A proline in one of the target's helices marked the binding site, with an aspartate on one side of it and a valine on the other. The target was a DUF1330 domain-containing protein from Hyphomonadaceae, and the binder was a 126-residue nanobody (VHH). None of these binders was made or assayed, so all structures and effects on binding are computed predictions.

Target sequence: MPAFIVATVEIQDLDKFKAYATTIAGLAEQYGGESVVKGAAIDVLEGSAPAGERIVVTRFPDEASARAYIADPVYADGKARRAGAATVCMRLVVT

Starting binder: EVQLVESGGGVVQPGGSLRLSCAASGFTDSESPMYWYRQAAGIERELIASIHISGWTYYVKSVKGRFTISRDNSENTMYLQMNSLRAEDTGLYYCAKLEMVRRDGFPRPLGPPKYWGQGTLVTVSS

Structure prediction before any mutation:
């Protein structure tokens, strides 16, 4: 059963956010992750969203793989590097 | 009974090299990621490098280009080649593995590394 990590990202410091992205580049692939949406800008069709918000969607083979990615110490290191650089809301969706 | 045993620490001059080893025994998951951490006096352990299933490697900025992690799966041993050592590299070096549990027939980590070696001391002094 595929699982998806869906993140909404509001960037406050682009350089720090890029450093984070570089730090974790390739990690999701170690858990079978495949990028579906690569930080696309949002066009709001109903309701509201922060200005400049982006969507990141990564597909994983199963829930276990998605959770292993988030639990990896390298992910934790990257998350620490993005502190203050972006507001991130991250959701796991299992289909 | 799982066990991680580090070796290869010692005293070297700045600019010198050391090769650390981490022998893993008792683990049923020889392909799970392995990690090197270091601890300087009075501070928390910090992740410095990792090696993953496909051979993918990660290094923190302070060691990238100077340190190389590798793994010999036939010997269940991970290595850290440390070149161009600096005084800031002084500390206890630990290898680590995650706790893995099986759920729905698949292994998954439970959280931060559970399995640690005793550490090997690296001293870089001028």
């Amino acid at each position: 059963m595929p699982a998806f990590i869906v993140a909404t990202v509001e960037i406050q410091d682009l350089d720090k956010f890029k450093a984070y992205a570089t730090t974790i580049a390739g990690l999701a692939e170690q858990y079978g992750g495949e990028s579906v949406v690569k930080g696309a800008a949002i066009d709001v069709l109903e309701g509201s969203a922060p200005a400049g918000e982006r969507i990141v969607v990564t597909r994983f083979p199963d829930e276990a793989s998605a959770r292993a990615y988030i639990a990896d110490p390298v992910y934790a290191d990257g998350k620490a590097r993005r502190a203050g650089a972006a507001t991130v809301c991250m959701r796991l969706v299992v289909t | 009974e799982v066990q991680l045993v580090e070796s290869g620490g010692g005293v070297v001059q700045p600019g010198g090299s050391l090769r650390l080893s981490c022998a893993a025994s008792g683990f049923t998951d020889s392909e799970s990621p392995m990690y090197w951490y270091r601890q300087a006096a009075g501070i928390e352990r910090e992740l410095i490098a990792s090696i993953h299933i496909s051979g993918w490697t990660y290094y923190v900025k302070s060691v990238k280009g100077r340190f190389t992690i590798s793994r010999d799966n036939s010997e269940n041993t991970m290595y850290l080649q440390m070149n161009s050592l600096r005084a800031e590299d002084t500390g206890l070096y630990y290898c680590a593995k995650l706790e893995m549990v099986r759920r729905d027939g698949f292994p998954r980590p439970l959280g931060p590394p559970k399995y640690w070696g005793q550490g090997t001391l690296v001293t870089v002094s001028s």

Residues are numbered sequentially along each chain, not by an antibody scheme. Each candidate added one binder mutation to the reference, the best design up to that point, and was compared with it. The starting binder was the first reference.

## Candidate 1: position 58

Y to E at position 58, in CDR2, was predicted to impair binding. The tyrosine had rested against target T23 and V74 and hydrogen-bonded to D77. The candidate had no reliable bound structure, but a glutamate would plausibly lose the ring's packing and bring a negative charge near that aspartate.

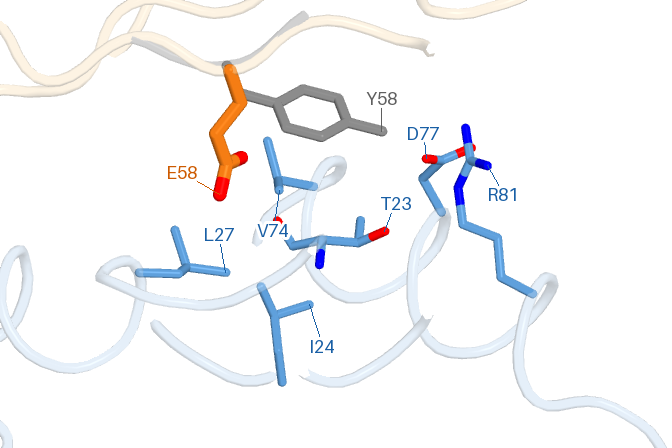
Y to E at position 58, overlaid on the reference pose near target T23, V74 and D77, with the old side chain gray, the new one orange and target residues blue. Throughout, dashed lines are the polar contacts of just the one model drawn; a bond that most other predictions lack is treated as absent in the text.

## Candidate 2: position 52

With H to G at position 52, in CDR2, the nanobody was predicted to bind worse. The histidine had touched target L27, Q30 and D72, hydrogen-bonding to the last. The new pose was uncertain, though removing the side chain presumably left a gap between those residues.

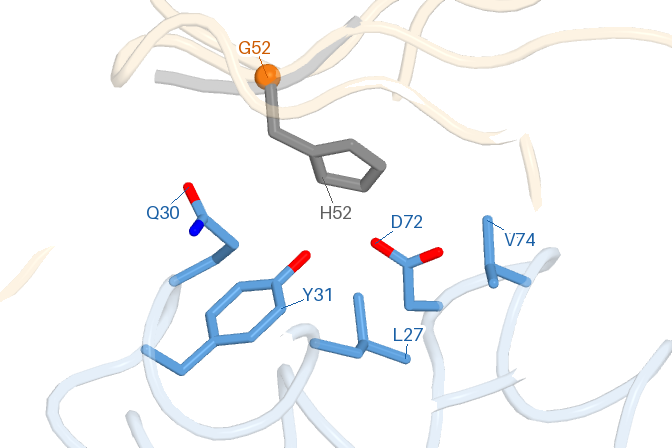
H to G at position 52, overlaid on the reference pose near target L27, Q30 and D72.

## Candidate 3: position 108

R to I at position 108, in CDR3, was predicted to improve binding greatly. The arginine had sat close to another positive charge, target R67, whereas the isoleucine packed against target A64. Relief of repulsion and the new nonpolar contact may both have contributed. This candidate became the reference.

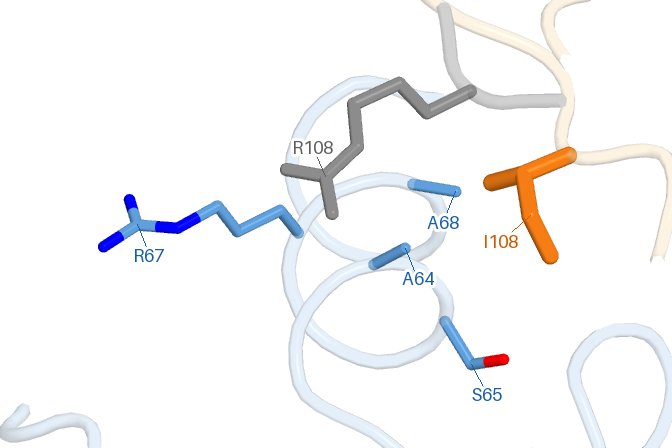
R to I at position 108, with target A64 and R67.

## Candidate 4: position 98

The candidate with L to P at position 98, in CDR3, was predicted to bind better. The leucine had leaned on target P73, while the proline made no lasting target contact. Binder W56 also lost a hydrogen bond to the backbone of target A25. These contacts did not explain the gain, although proline might have stiffened the base of the loop. The mutation joined I108 in the reference.

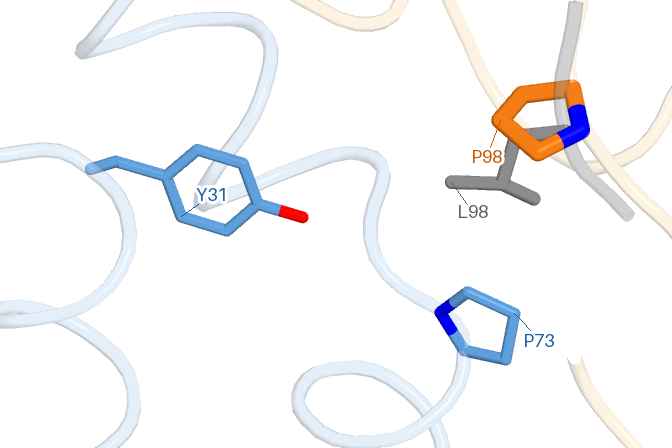
L to P at position 98, with target Y31 and P73.

## Candidate 5: position 58

Y to I at position 58 was predicted to impair binding severely. In this reference, the tyrosine lay against target T23, V74 and D77 and hydrogen-bonded to D77. No dependable pose emerged with isoleucine, suggesting that hydrophobicity alone could not replace the tyrosine's reach and polar tip.

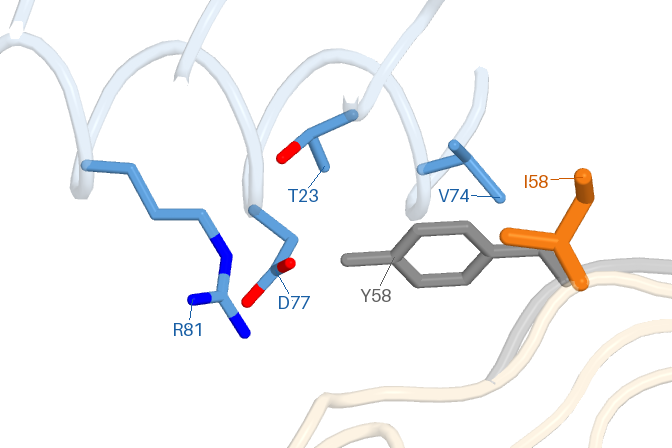
Y to I at position 58, overlaid on the reference pose near target T23, V74 and D77.

## Candidate 6: position 35

After Y to I at position 35, in CDR1, the nanobody was predicted to bind far worse. The tyrosine had packed against target D72 and P73 and hydrogen-bonded to D72. The candidate could not be placed with confidence. A branched aliphatic side chain may have fitted against P73 less well than a flat ring.

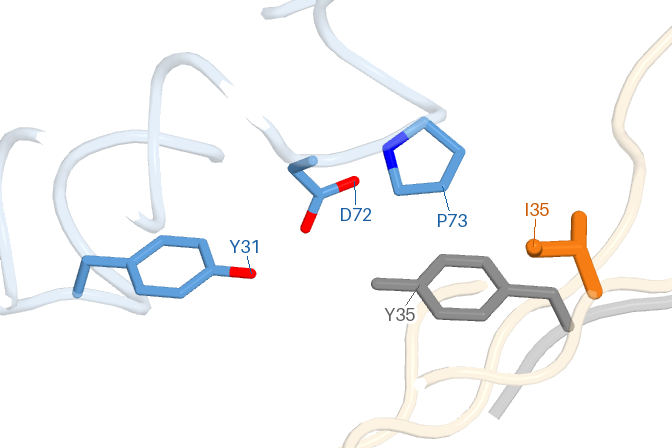
Y to I at position 35, with target D72 and P73.

## Candidate 7: position 58

Y to F at position 58 was predicted to impair binding sharply, and the pose became uncertain. Phenylalanine retained the ring that had met target T23 and V74, lacking only the hydroxyl. This pointed to the hydroxyl, and its hydrogen bond to target D77, as a major part of the tyrosine's contribution.

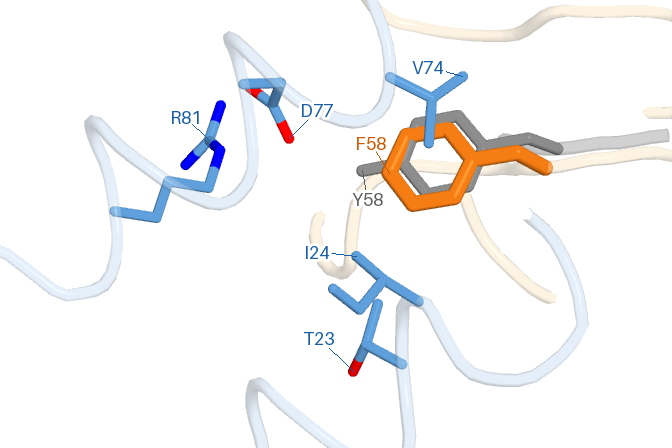
Y to F at position 58, with target T23, V74, D77 and R81.

## Candidate 8: position 111

With G to D at position 111, in CDR3, the candidate was predicted to bind much worse. The glycine had only grazed target A71, too little contact to explain the loss, and the new complex was poorly defined. The loop may have needed glycine's small size or backbone freedom.

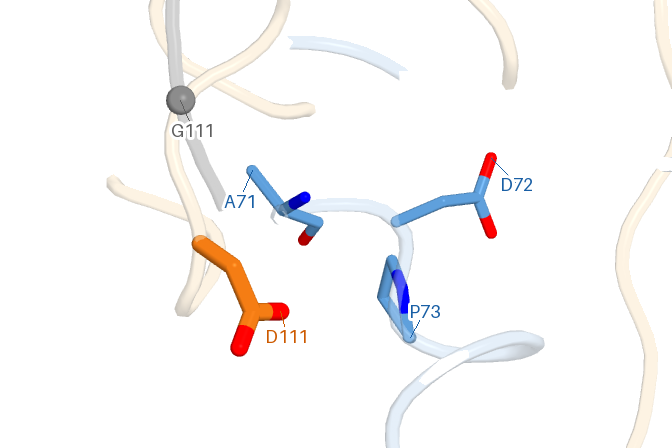
G to D at position 111, overlaid on the reference pose near target A71, D72 and P73.

## Candidate 9: position 58

Y to W at position 58 gave a candidate predicted to bind far worse. No trustworthy arrangement replaced the tyrosine's contacts with target T23, V74 and D77. Tryptophan can donate a hydrogen bond, but its bulkier ring probably could not put the donor where the hydroxyl had been.

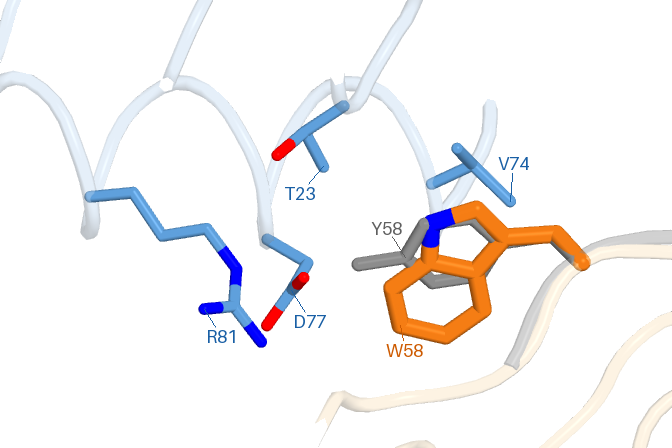
Y to W at position 58, overlaid on the reference pose near target T23, V74 and D77.

## Candidate 10: position 58

Y to A at position 58 was predicted to impair binding heavily, leaving no convincing pose. A methyl group was presumably too short to cover target T23 and V74, and it could offer D77 no hydrogen bond.

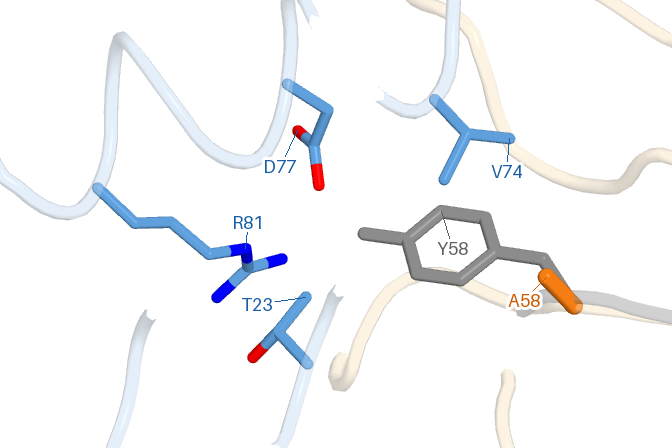
Y to A at position 58, overlaid on the reference pose near target T23, V74 and D77.

## Candidate 11: position 33

The nanobody carrying P to Y at position 33, in CDR1, was predicted to bind much worse. The proline had just brushed target Y31, and the tyrosine's placement was unresolved. The contacts gave no clear cause, though the large ring could have crowded the interface or the loop could have changed shape.

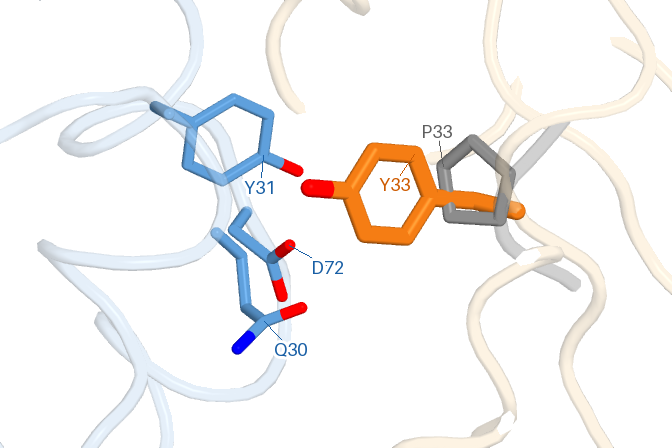
P to Y at position 33, overlaid on the reference pose near target Q30, Y31 and D72.

## Candidate 12: position 35

Y to H at position 35 was predicted to leave binding about unchanged. Histidine kept the packing against target P73 but gave up the contacts with D72, including the hydrogen bond. Taken with the isoleucine result, this suggested that a flat ring mattered more than that bond. The reference kept Y35.

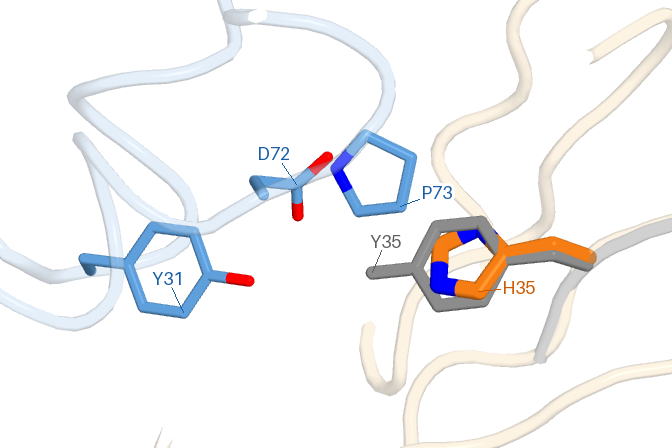
Y to H at position 35, with target D72 and P73.

## Candidate 13: position 103

With R to K at position 103, in CDR3, the candidate was predicted to bind about as well as the reference. The arginine had touched target A64, and the lysine lay against target D62 instead. The two flexible, positive side chains appeared interchangeable, and R103 stayed.

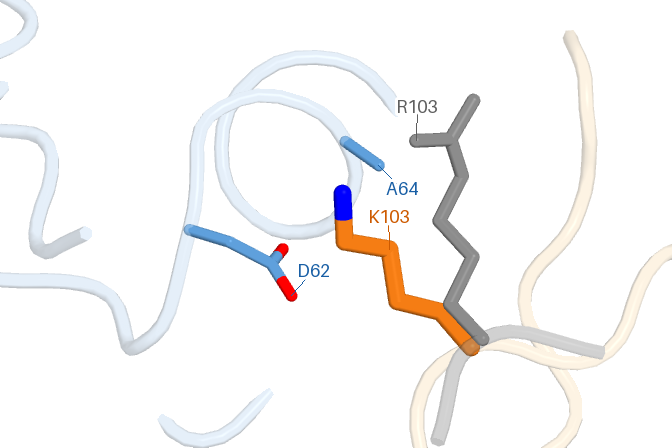
R to K at position 103, with target D62 and A64.

## Candidate 14: position 103

R to F at position 103 was predicted to impair binding greatly. Where arginine had met target A64, phenylalanine yielded no reliable pose. A rigid, uncharged ring probably suited the surroundings of the acidic target D62 less well than arginine or lysine did.

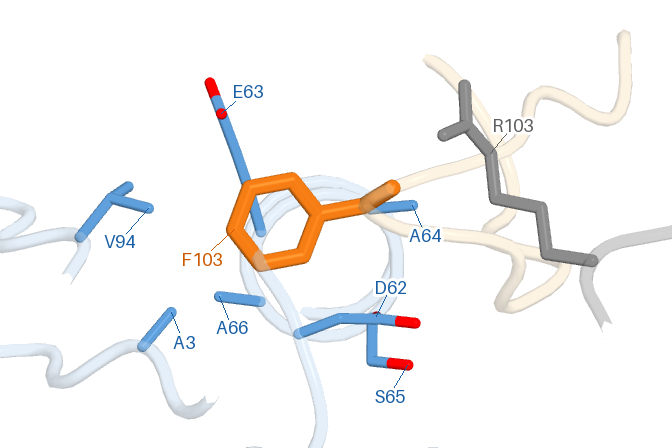
R to F at position 103, overlaid on the reference pose near target D62, E63 and A64.

## Candidate 15: position 106

F to R at position 106, in CDR3, was predicted to improve binding. The phenylalanine had made no persistent target contact. The arginine packed against target P61, formed a salt bridge with D62 and hydrogen-bonded to S65, which likely accounted for the gain. This candidate became the reference, retaining P98 and I108.

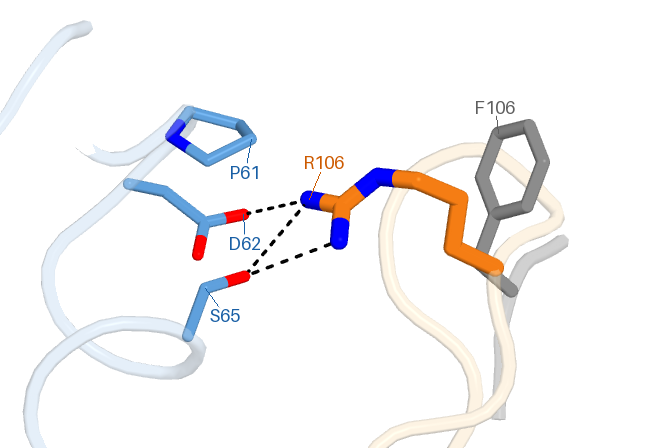
F to R at position 106, with target P61, D62 and S65.

## Candidate 16: position 111

G to E at position 111 produced a candidate predicted to bind far worse. The glycine's faint contact with target A71 gave way to an uncertain pose. As with aspartate, added bulk or lost flexibility could have been responsible. So could negative charge near target D72, since both replacements were acidic.

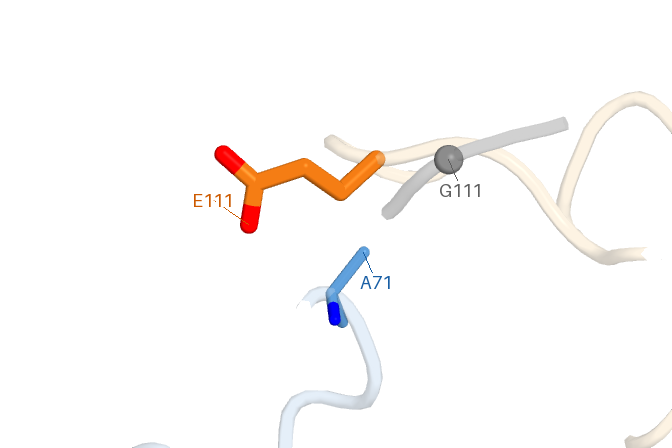
G to E at position 111, overlaid on the reference pose near target A71.

## The final design

Candidate 15 was the best design overall and was predicted to bind far better than the starting binder, with a confidently modelled interface. It carried three CDR3 mutations: L to P at position 98, F to R at position 106 and R to I at position 108.

Final binder: EVQLVESGGGVVQPGGSLRLSCAASGFTDSESPMYWYRQAAGIERELIASIHISGWTYYVKSVKGRFTISRDNSENTMYLQMNSLRAEDTGLYYCAKPEMVRRDGRPIPLGPPKYWGQGTLVTVSS

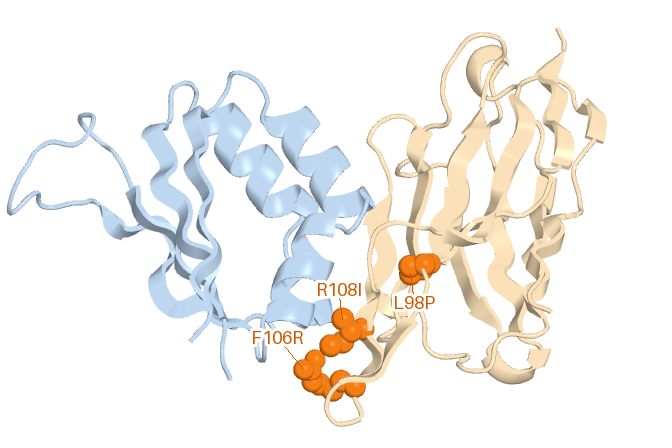
The whole final complex, with the target pale blue, the binder pale orange and the side chains that differ from the start as orange spheres.

## What this target wants from a binder

The predictions favored a nonpolar cover over target P73 and V74, edged with hydrogen bonds. Binder Y35, Y37, L47 and P113 surrounded P73, while L47, W56 and Y58 met V74. Binder H52 and S54 hydrogen-bonded to target D72 and Q30, respectively. At position 58 the preference was for tyrosine over all five alternatives, and in the final model it hydrogen-bonded to both target D77 and R81. Position 35 accepted either a tyrosine or a histidine ring.

In CDR3, the predictions favored side chains matched to the local charge: arginine at 106 facing target D62, arginine or lysine at 103, and a nonpolar isoleucine at 108 against target A64. They also favored proline at 98, for reasons the contacts did not reveal.

They weighed against a positive charge at binder position 108, beside target R67, and against replacing Y58 or stripping the side chain from H52. Also disfavored were isoleucine at 35, tyrosine at 33, phenylalanine at 103 and acidic residues at 111. Binder P33 and G111 hardly touched the target, yet the replacements tried there were predicted to be very costly, so sparse contact did not mean that a position was free to change.